The target was a dienelactone hydrolase domain-containing protein, possibly a single domain of a longer chain. Its site combined a helical face with neighbouring loops, and the binder was a 125-residue nanobody.

Target sequence: MLRETIDIPTSAGTAEAYVTRPDEHDHPGVLLYMDAIGIRPRLRDMADRIAGWGYVVMVPNLFYRDGTIDDLQPRVDLTVAGNREAFFAEAMPRVHALVPELAAADADIYVHRLQHLPGVRDSPIGCVGYCMGGALSLRSAGLHSNAVAAAASFHGGNLVTDAETSPHLIATRSRARLYLGHADNDPSMPRDKIAVLESAFESAGLLFVSKVYPEAAHGFTMADTPVYQEDGAERHFTALEDLFHHGLMQ

Starting nanobody: QVQLVESGGGSVQAGGSLRLSCAASGTLSDFYMMGWFRQAPGKEREGVAALLIEFLLKYYADSVKGRFTVSLDNAKNTVYLQMNSLKPEDTALYYCAAAKDYTKEFFDPEKYDYWGQGTQVTVSA

Here is the predicted structure of the unmutated complex.
Amino acid sequence: MLRETIDIPTSAGTAEAYVTRPDEHDHPGVLLYMDAIGIRPRLRDMADRIAGWGYVVMVPNLFYRDGTIDDLQPRVDLTVAGNREAFFAEAMPRVHALVPELAAADADIYVHRLQHLPGVRDSPIGCVGYCMGGALSLRSAGLHSNAVAAAASFHGGNLVTDAETSPHLIATRSRARLYLGHADNDPSMPRDKIAVLESAFESAGLLFVSKVYPEAAHGFTMADTPVYQEDGAERHFTALEDLFHHGLMQ
Amino acid sequence: QVQLVESGGGSVQAGGSLRLSCAASGTLSDFYMMGWFRQAPGKEREGVAALLIEFLLKYYADSVKGRFTVSLDNAKNTVYLQMNSLKPEDTALYYCAAAKDYTKEFFDPEKYDYWGQGTQVTVSA
């Protein structure tokens, strides 16, 4: 497993990105959009696992305007009472500052950078995102429909909004295979909004799977939090491996 | 056109419990924050509890920590405030509030966009 941190120049600064790959050979590229906790050991482990399936995985620091990876990662055990609350009190302003226009401009840069990394195959890429990253994954599939062949969202928040930039609307432009793994206990994506998303995807003729993970909370894939659900996290990896195999290896 | 309706207020003796409800007419998924505030006669409105909706993260004023619990029933579009071990100084008009934008100033009333009419809680010695 080969691991590095690279710098991605942007008009607003330098975005660090974690890059992981199984070896020196050419592989399809995968863009991994982080959750609000950001790049830290758990997220790197998840990226390494995906890379182990035969991909070059790039994880950009979505909050590069706010600090480096080292500046922003949690310094305390998020499973300890109070620590997750305190961390999110500081992190959520970063989420809200990343408005759709900024996120879209950044995504253009990330897609281009991934496609031109040494060892990334000249072929369509995959996207996967967690929490806020789920919305970005769906939007990237729509905005880069010629580049993205597979995209997934897991415990995505606010995938259905009233805005023209709503992830569920932008994603209807996609040509990708799509997988959505919704958290069962997620107030930001209740069953009626899931139904709206599914109806929009059906009307657009998209190739998608949409599943509710029983009893899973928002953030259920993250082993470094008290909301972790091991069975749901393992199910998500199985679903993601299948999605990327069919969308990127075929 | 969001409406918030509190209920569950009343009179109890010190040491007692009450549960307040806040029913929202819209969907809770349209908000980032829900807050509980209170105002005693002659006092400024103060924050009591807050809920970051997406993550179900809960924040409490020091004066109520360990005694009050905020929770959410997503199916009923309702937020609750369970108040245990009540004291006479908890006597106040209690409001629920909602914010469309996130703020780390959870207890700043100016950061909340929608307000209920309030429900009275009276705790006798």

Nothing was measured: every structure and outcome here was computed. Numbering runs sequentially along each chain rather than following an antibody scheme. Mutations always refer to the binder, and each variant was built on and compared with the working design, meaning the best one so far.

## Variant 1

Y59S+Y102S was a major predicted setback. The binder's Tyr59 (CDR2) had hydrogen-bonded to the backbone of target Glu85, while its Tyr102 (CDR3) had bonded to the backbone of target Ala89 and covered Met92, Pro93 and His96. No reliable pose remained, probably because serine retains a hydroxyl but lacks tyrosine's reach and surface.

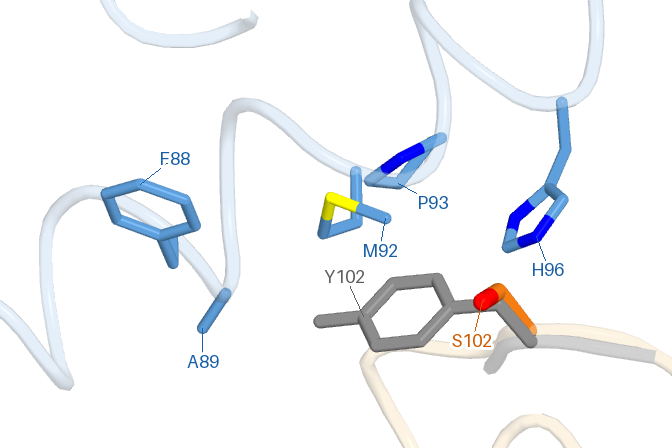
Y102S overlaid on the earlier pose near Ala89, Met92, Pro93 and His96, with the old side chain gray, the new one orange and target residues blue. Throughout, dashed lines are the polar contacts of just the one model drawn; some don't hold up in repeat predictions, and the text doesn't count them.

## Variant 2

Judged against the working design, L56M+L57H had a much looser predicted hold. These CDR2 leucines had rested on target Pro187 and on Arg84, Glu85 and Phe88, respectively. The variant could not be placed convincingly. Polar histidine may have suited the Phe88 patch poorly, but either mutation could have been responsible.

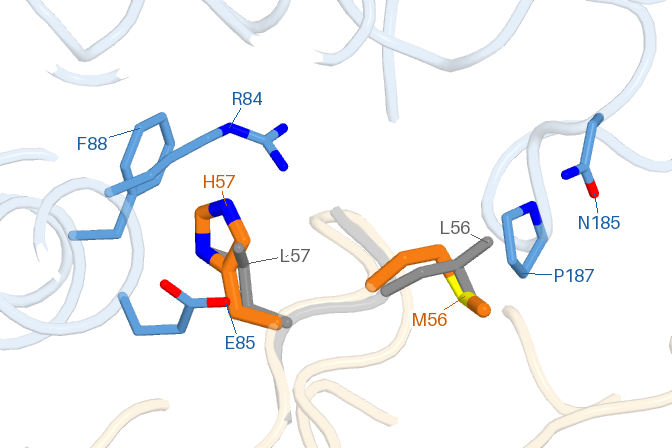
L56M+L57H overlaid on the earlier pose near Arg84, Glu85, Phe88 and Pro187.

## Variant 3

Computationally, E54F+F55K bound far less favorably. In CDR2, Glu54 had touched target Ser188 and His218, and Phe55 had sat among target Phe88, Met92, Cys131 and His218. The binding mode became uncertain, plausibly because lysine brought a charge into largely nonpolar surroundings, though the added bulk at 54 may also have mattered.

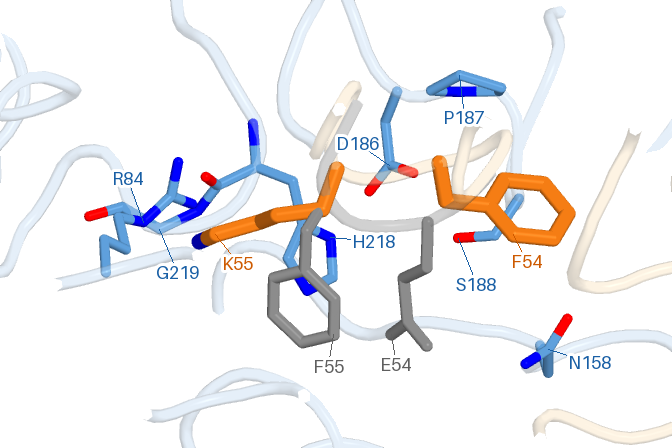
E54F+F55K overlaid on the earlier pose near Pro187, Ser188 and His218.

## Variant 4

With F55Y in place, the binder was predicted to bind better, and this became the working design. Tyrosine kept the same four target neighbours as phenylalanine. No new hydrogen bond appeared, so the contacts did not explain the gain.

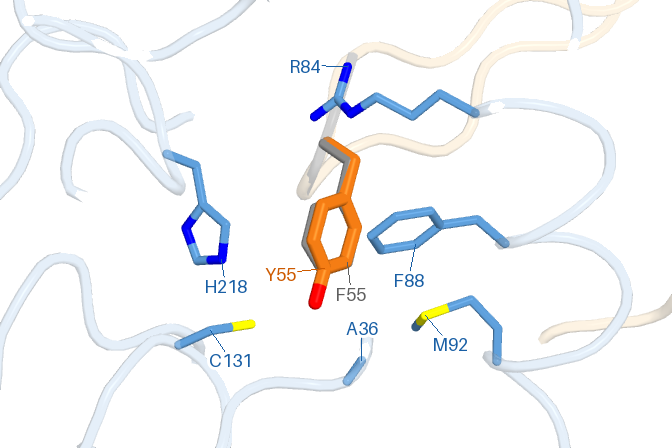
F55Y beside Phe88, Met92, Cys131 and His218.

## Variant 5

With Y32H+Y59F+D101T, binding was expected to be poorer. His32 in CDR1 added a hydrogen bond to target His96, which Tyr32 had only leaned on, while Thr101 in CDR3 lost aspartate's contact with that residue. Phe59 still lay against target Glu85 but had no hydroxyl to bond to its backbone. Either loss might have outweighed the new bond.

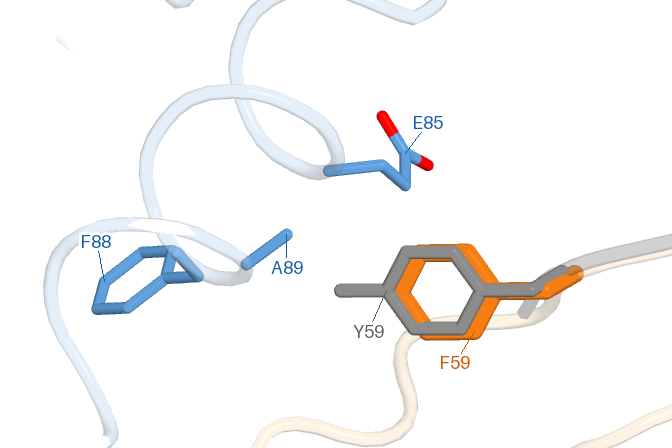
Y59F beside Glu85, Phe88 and Ala89.

## Variant 6

The short version for D30R+L52G+L56F: much worse predicted binding. Binder Asp30 in CDR1 had formed a salt bridge with target Lys193, Leu52 had grazed target Met92, and Leu56 had met target Pro187. No dependable pose emerged. Arginine facing lysine suggested repulsion, but glycine could also have loosened CDR2, and phenylalanine might have crowded it.

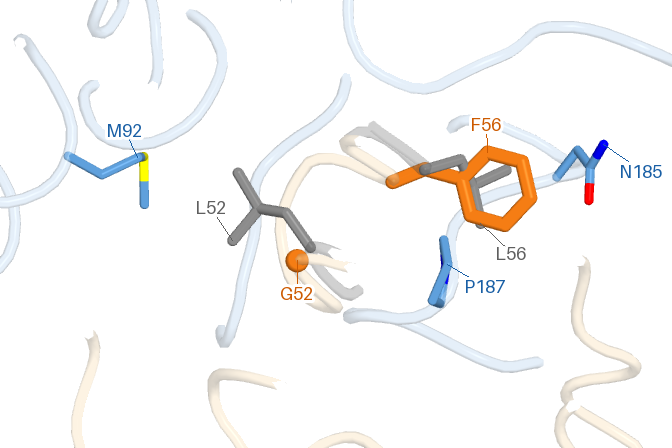
L52G+L56F near Met92, Asn185 and Pro187.

## Variant 7

Y59M alone was a large setback in the predictions, leaving no trustworthy placement. Methionine offered neither the flat ring nor the hydroxyl that had engaged target Glu85. This isolated Tyr59 as important, probably for both shape and hydrogen bonding.

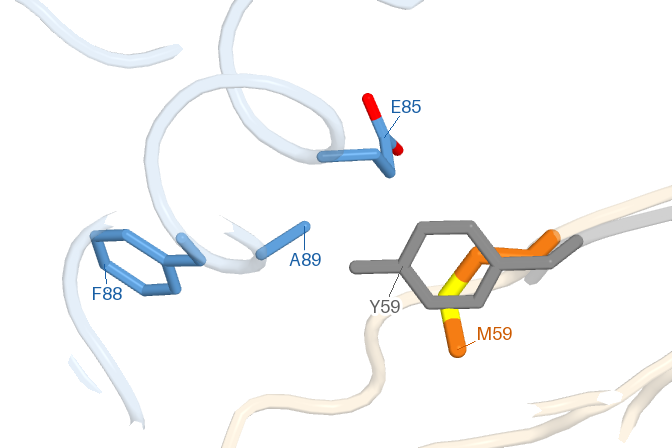
Y59M near Glu85, Phe88 and Ala89.

## Variant 8

The modelled grip of Y59H+K104R was far looser, and its pose was unresolved. Binder Lys104 in CDR3 had paired with target Glu90 and touched Pro93. Since arginine preserved the charge, the likelier culprit was histidine, perhaps too short to reproduce tyrosine's bond to target Glu85.

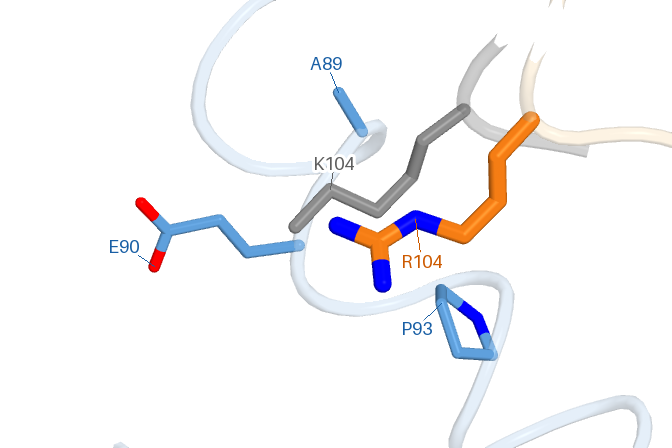
K104R near Ala89, Glu90 and Pro93.

## Variant 9

In the calculations, K104F bound less favorably. Phenylalanine retained the contact with target Pro93 but gave up the salt bridge to Glu90. In this design, the ring apparently offered too little in exchange.

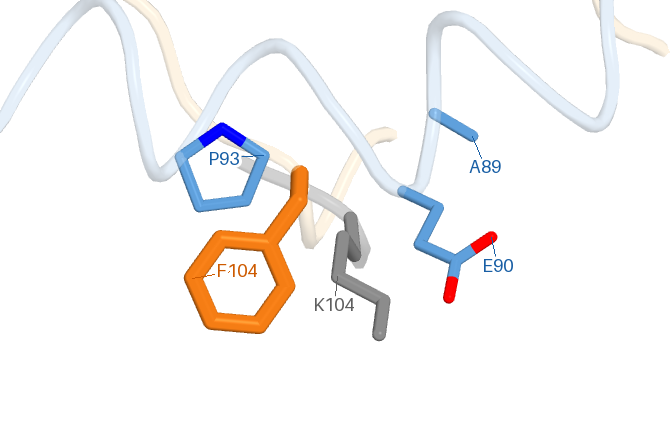
K104F beside Glu90 and Pro93.

## Variant 10

Carrying I53L+Y102F+F106Y, the binder was predicted to bind better, and all three mutations were kept. Leu53 in CDR2 met target Pro187 as isoleucine had. Phe102 lost the hydrogen bond to target Ala89 but spanned Met92, Pro93 and His96, where tyrosine in the working design had covered only the first two. Tyr106 in CDR3 merely brushed Ala89, on which phenylalanine had rested. Better seating of ring 102 was plausible, but no mutation could be credited alone.

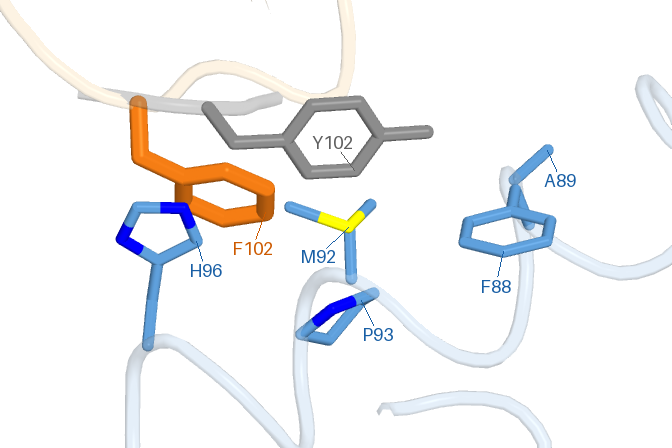
Y102F beside Ala89, Met92, Pro93 and His96.

## Variant 11

With L52I+E54H+Y59K, expected binding was far poorer, and no clear pose was found. Binder Leu52 had hardly reached target Met92, whereas Glu54 had by then been hydrogen-bonding to target Asn158 and His218. Removing Tyr59 and its bond to target Glu85 could have sufficed, so this said little about the other mutations.

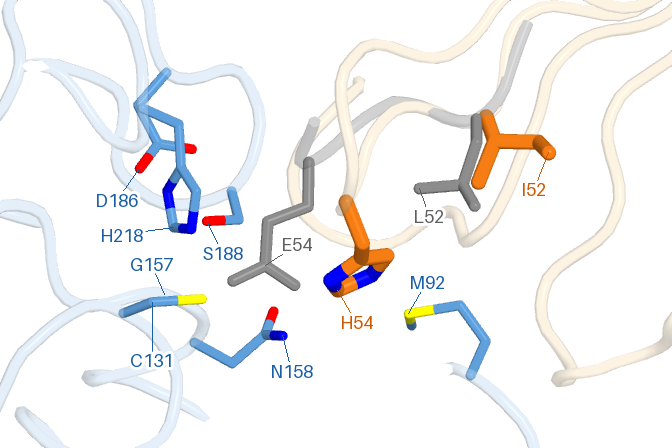
L52I+E54H overlaid on the earlier pose near Met92, Asn158 and His218.

## Variant 12

In brief, Y59I+F102I+Y106H gave much worse predicted binding, and the nanobody shifted. Ile59 touched target Glu85, Ala86 and Ala89 without the backbone bond, Ile102 lost target Met92, and His106 settled against Ala89. CDR2 picked up contacts, including a hydrogen bond from Glu54 to target His96, but binder Ser29 left target Ser188, Pro190 and Lys193. The two replaced rings at 59 and 102 may have helped hold the original orientation.

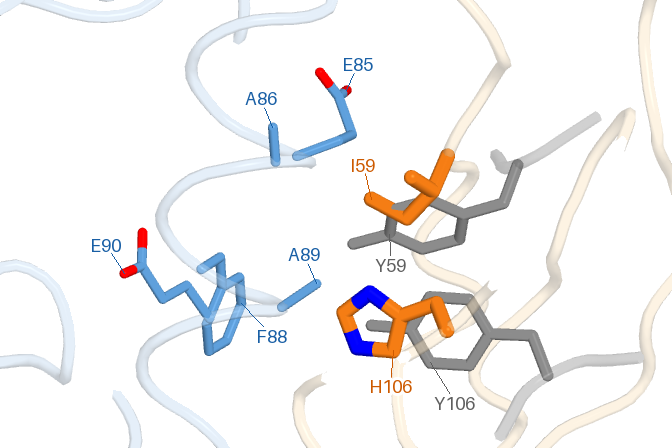
Y59I+Y106H near Glu85, Ala86 and Ala89.

## Variant 13

E54M+K104E was a predicted improvement and became the working design. Met54 traded glutamate's hydrogen bonds and Ser188 contact for packing against target Gly157, Asn158 and His218. Glu104 touched target Pro93 just like Lys104, whose salt bridge had already disappeared from the model. Binder Leu56 lost target Pro187. A flexible, uncharged side chain at 54 may have been easier to bury, although the two mutations were never separated.

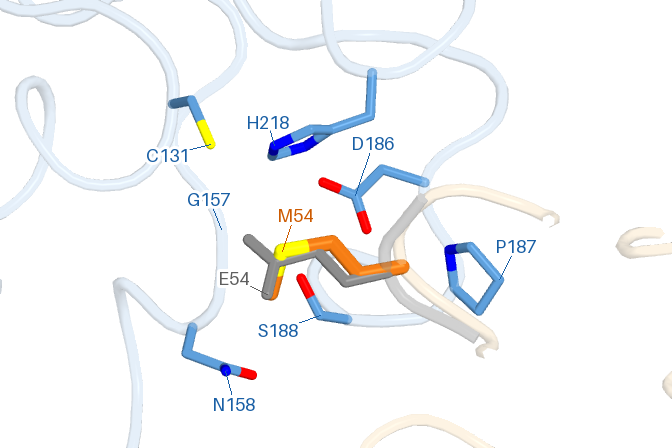
E54M beside Gly157, Asn158 and His218.

## Variant 14

Against that working design, M54V+K58A+F102H had a far looser computed hold. Val54 touched target Ser188 and His218 but no longer reached Gly157 or Asn158. His102 kept only target His96, losing Met92 and Pro93. Position 58 in CDR2 only skimmed target Glu85 either way, so reduced packing at 54 and 102 was the likelier explanation.

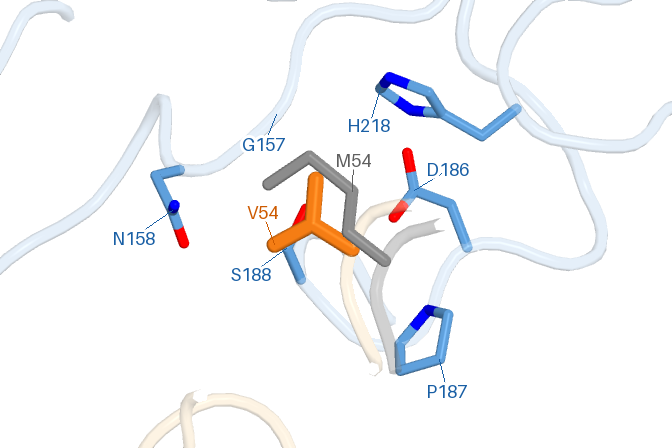
M54V near Gly157, Asn158, Ser188 and His218.

## Variant 15

Computationally, Y55I bound much less favorably. Isoleucine kept target Phe88 and His218 but lost Met92 and Cys131. Nearby, binder Leu53 left target Pro187 and Met54 gained Ser188. Being hydrophobic was apparently insufficient here, and the pocket seemed to need a ring's length and flat shape.

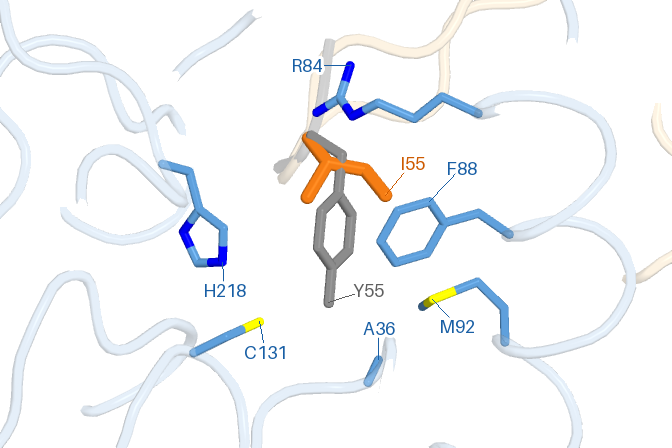
Y55I among Phe88, Met92, Cys131 and His218.

## Variant 16

With L53I+K58T+F102Y in place, the binder was predicted to bind far worse. All three positions kept their target partners: Pro187 for 53, a faint touch of Glu85 for 58, and Met92, Pro93 and His96 for 102. Binder Tyr32 lost target Met92 and His96, while Leu52 gained Met92, Met54 gained Ser188, and the Tyr55 backbone bonded to target Arg84. These rearrangements did not clearly account for so large a drop.

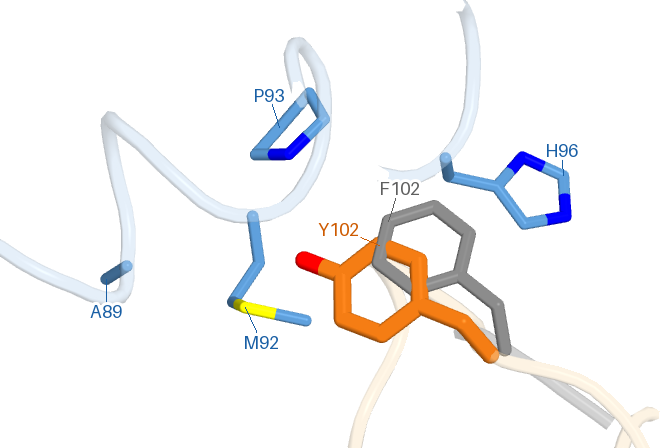
F102Y beside Met92, Pro93 and His96.

## Variant 17

With L57Q, binding was expected to be much poorer, and no credible pose survived. Leucine had nestled against target Arg84, Glu85 and Phe88. Despite those two charged neighbours, a polar amide did not suit the spot, suggesting that leucine had used their carbon stems and the adjacent ring.

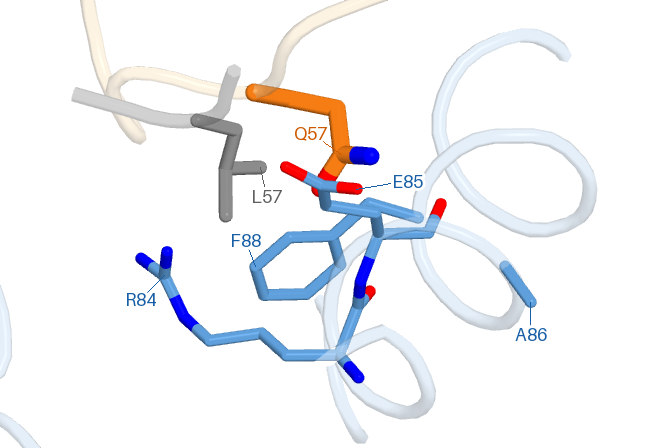
L57Q near Arg84, Glu85 and Phe88.

## What this target wanted

The best design was variant 13, carrying I53L+E54M+F55Y+Y102F+K104E+F106Y. It had a confidently modelled interface and far better predicted binding than the start.

Final nanobody: QVQLVESGGGSVQAGGSLRLSCAASGTLSDFYMMGWFRQAPGKEREGVAALLLMYLLKYYADSVKGRFTVSLDNAKNTVYLQMNSLKPEDTALYYCAAAKDFTEEYFDPEKYDYWGQGTQVTVSA

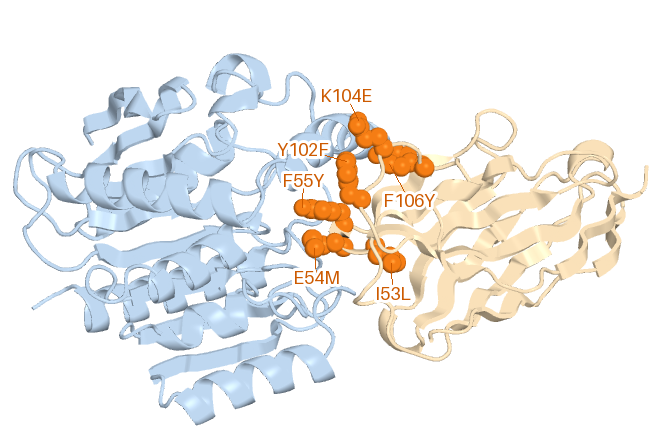
The final complex, with the target pale blue, the binder pale orange and side chains that differ from the start as orange spheres.

The predictions favored an interface centred on CDR2. Binder position 55 wanted an aromatic ring, preferably tyrosine, among target Phe88, Met92, Cys131 and His218. Position 57 favored nonpolar leucine beside target Phe88. Position 59 favored tyrosine bonded to the backbone of target Glu85, and every variant replacing it fared worse. Single mutations supported all three preferences.

Evidence from combined mutations also favored Phe102 across target Met92, Pro93 and His96, long, flexible Met54 against target Gly157, Asn158 and His218, and Leu53 on target Pro187. Binder Asp30 kept its salt bridge to target Lys193 at the edge, while position 104 did not require a positive charge in the final design.

The predictions argued against removing the rings at 55, 59 or 102, putting polar side chains at 57 and, less certainly, shortening 54 or reversing the charge at 30.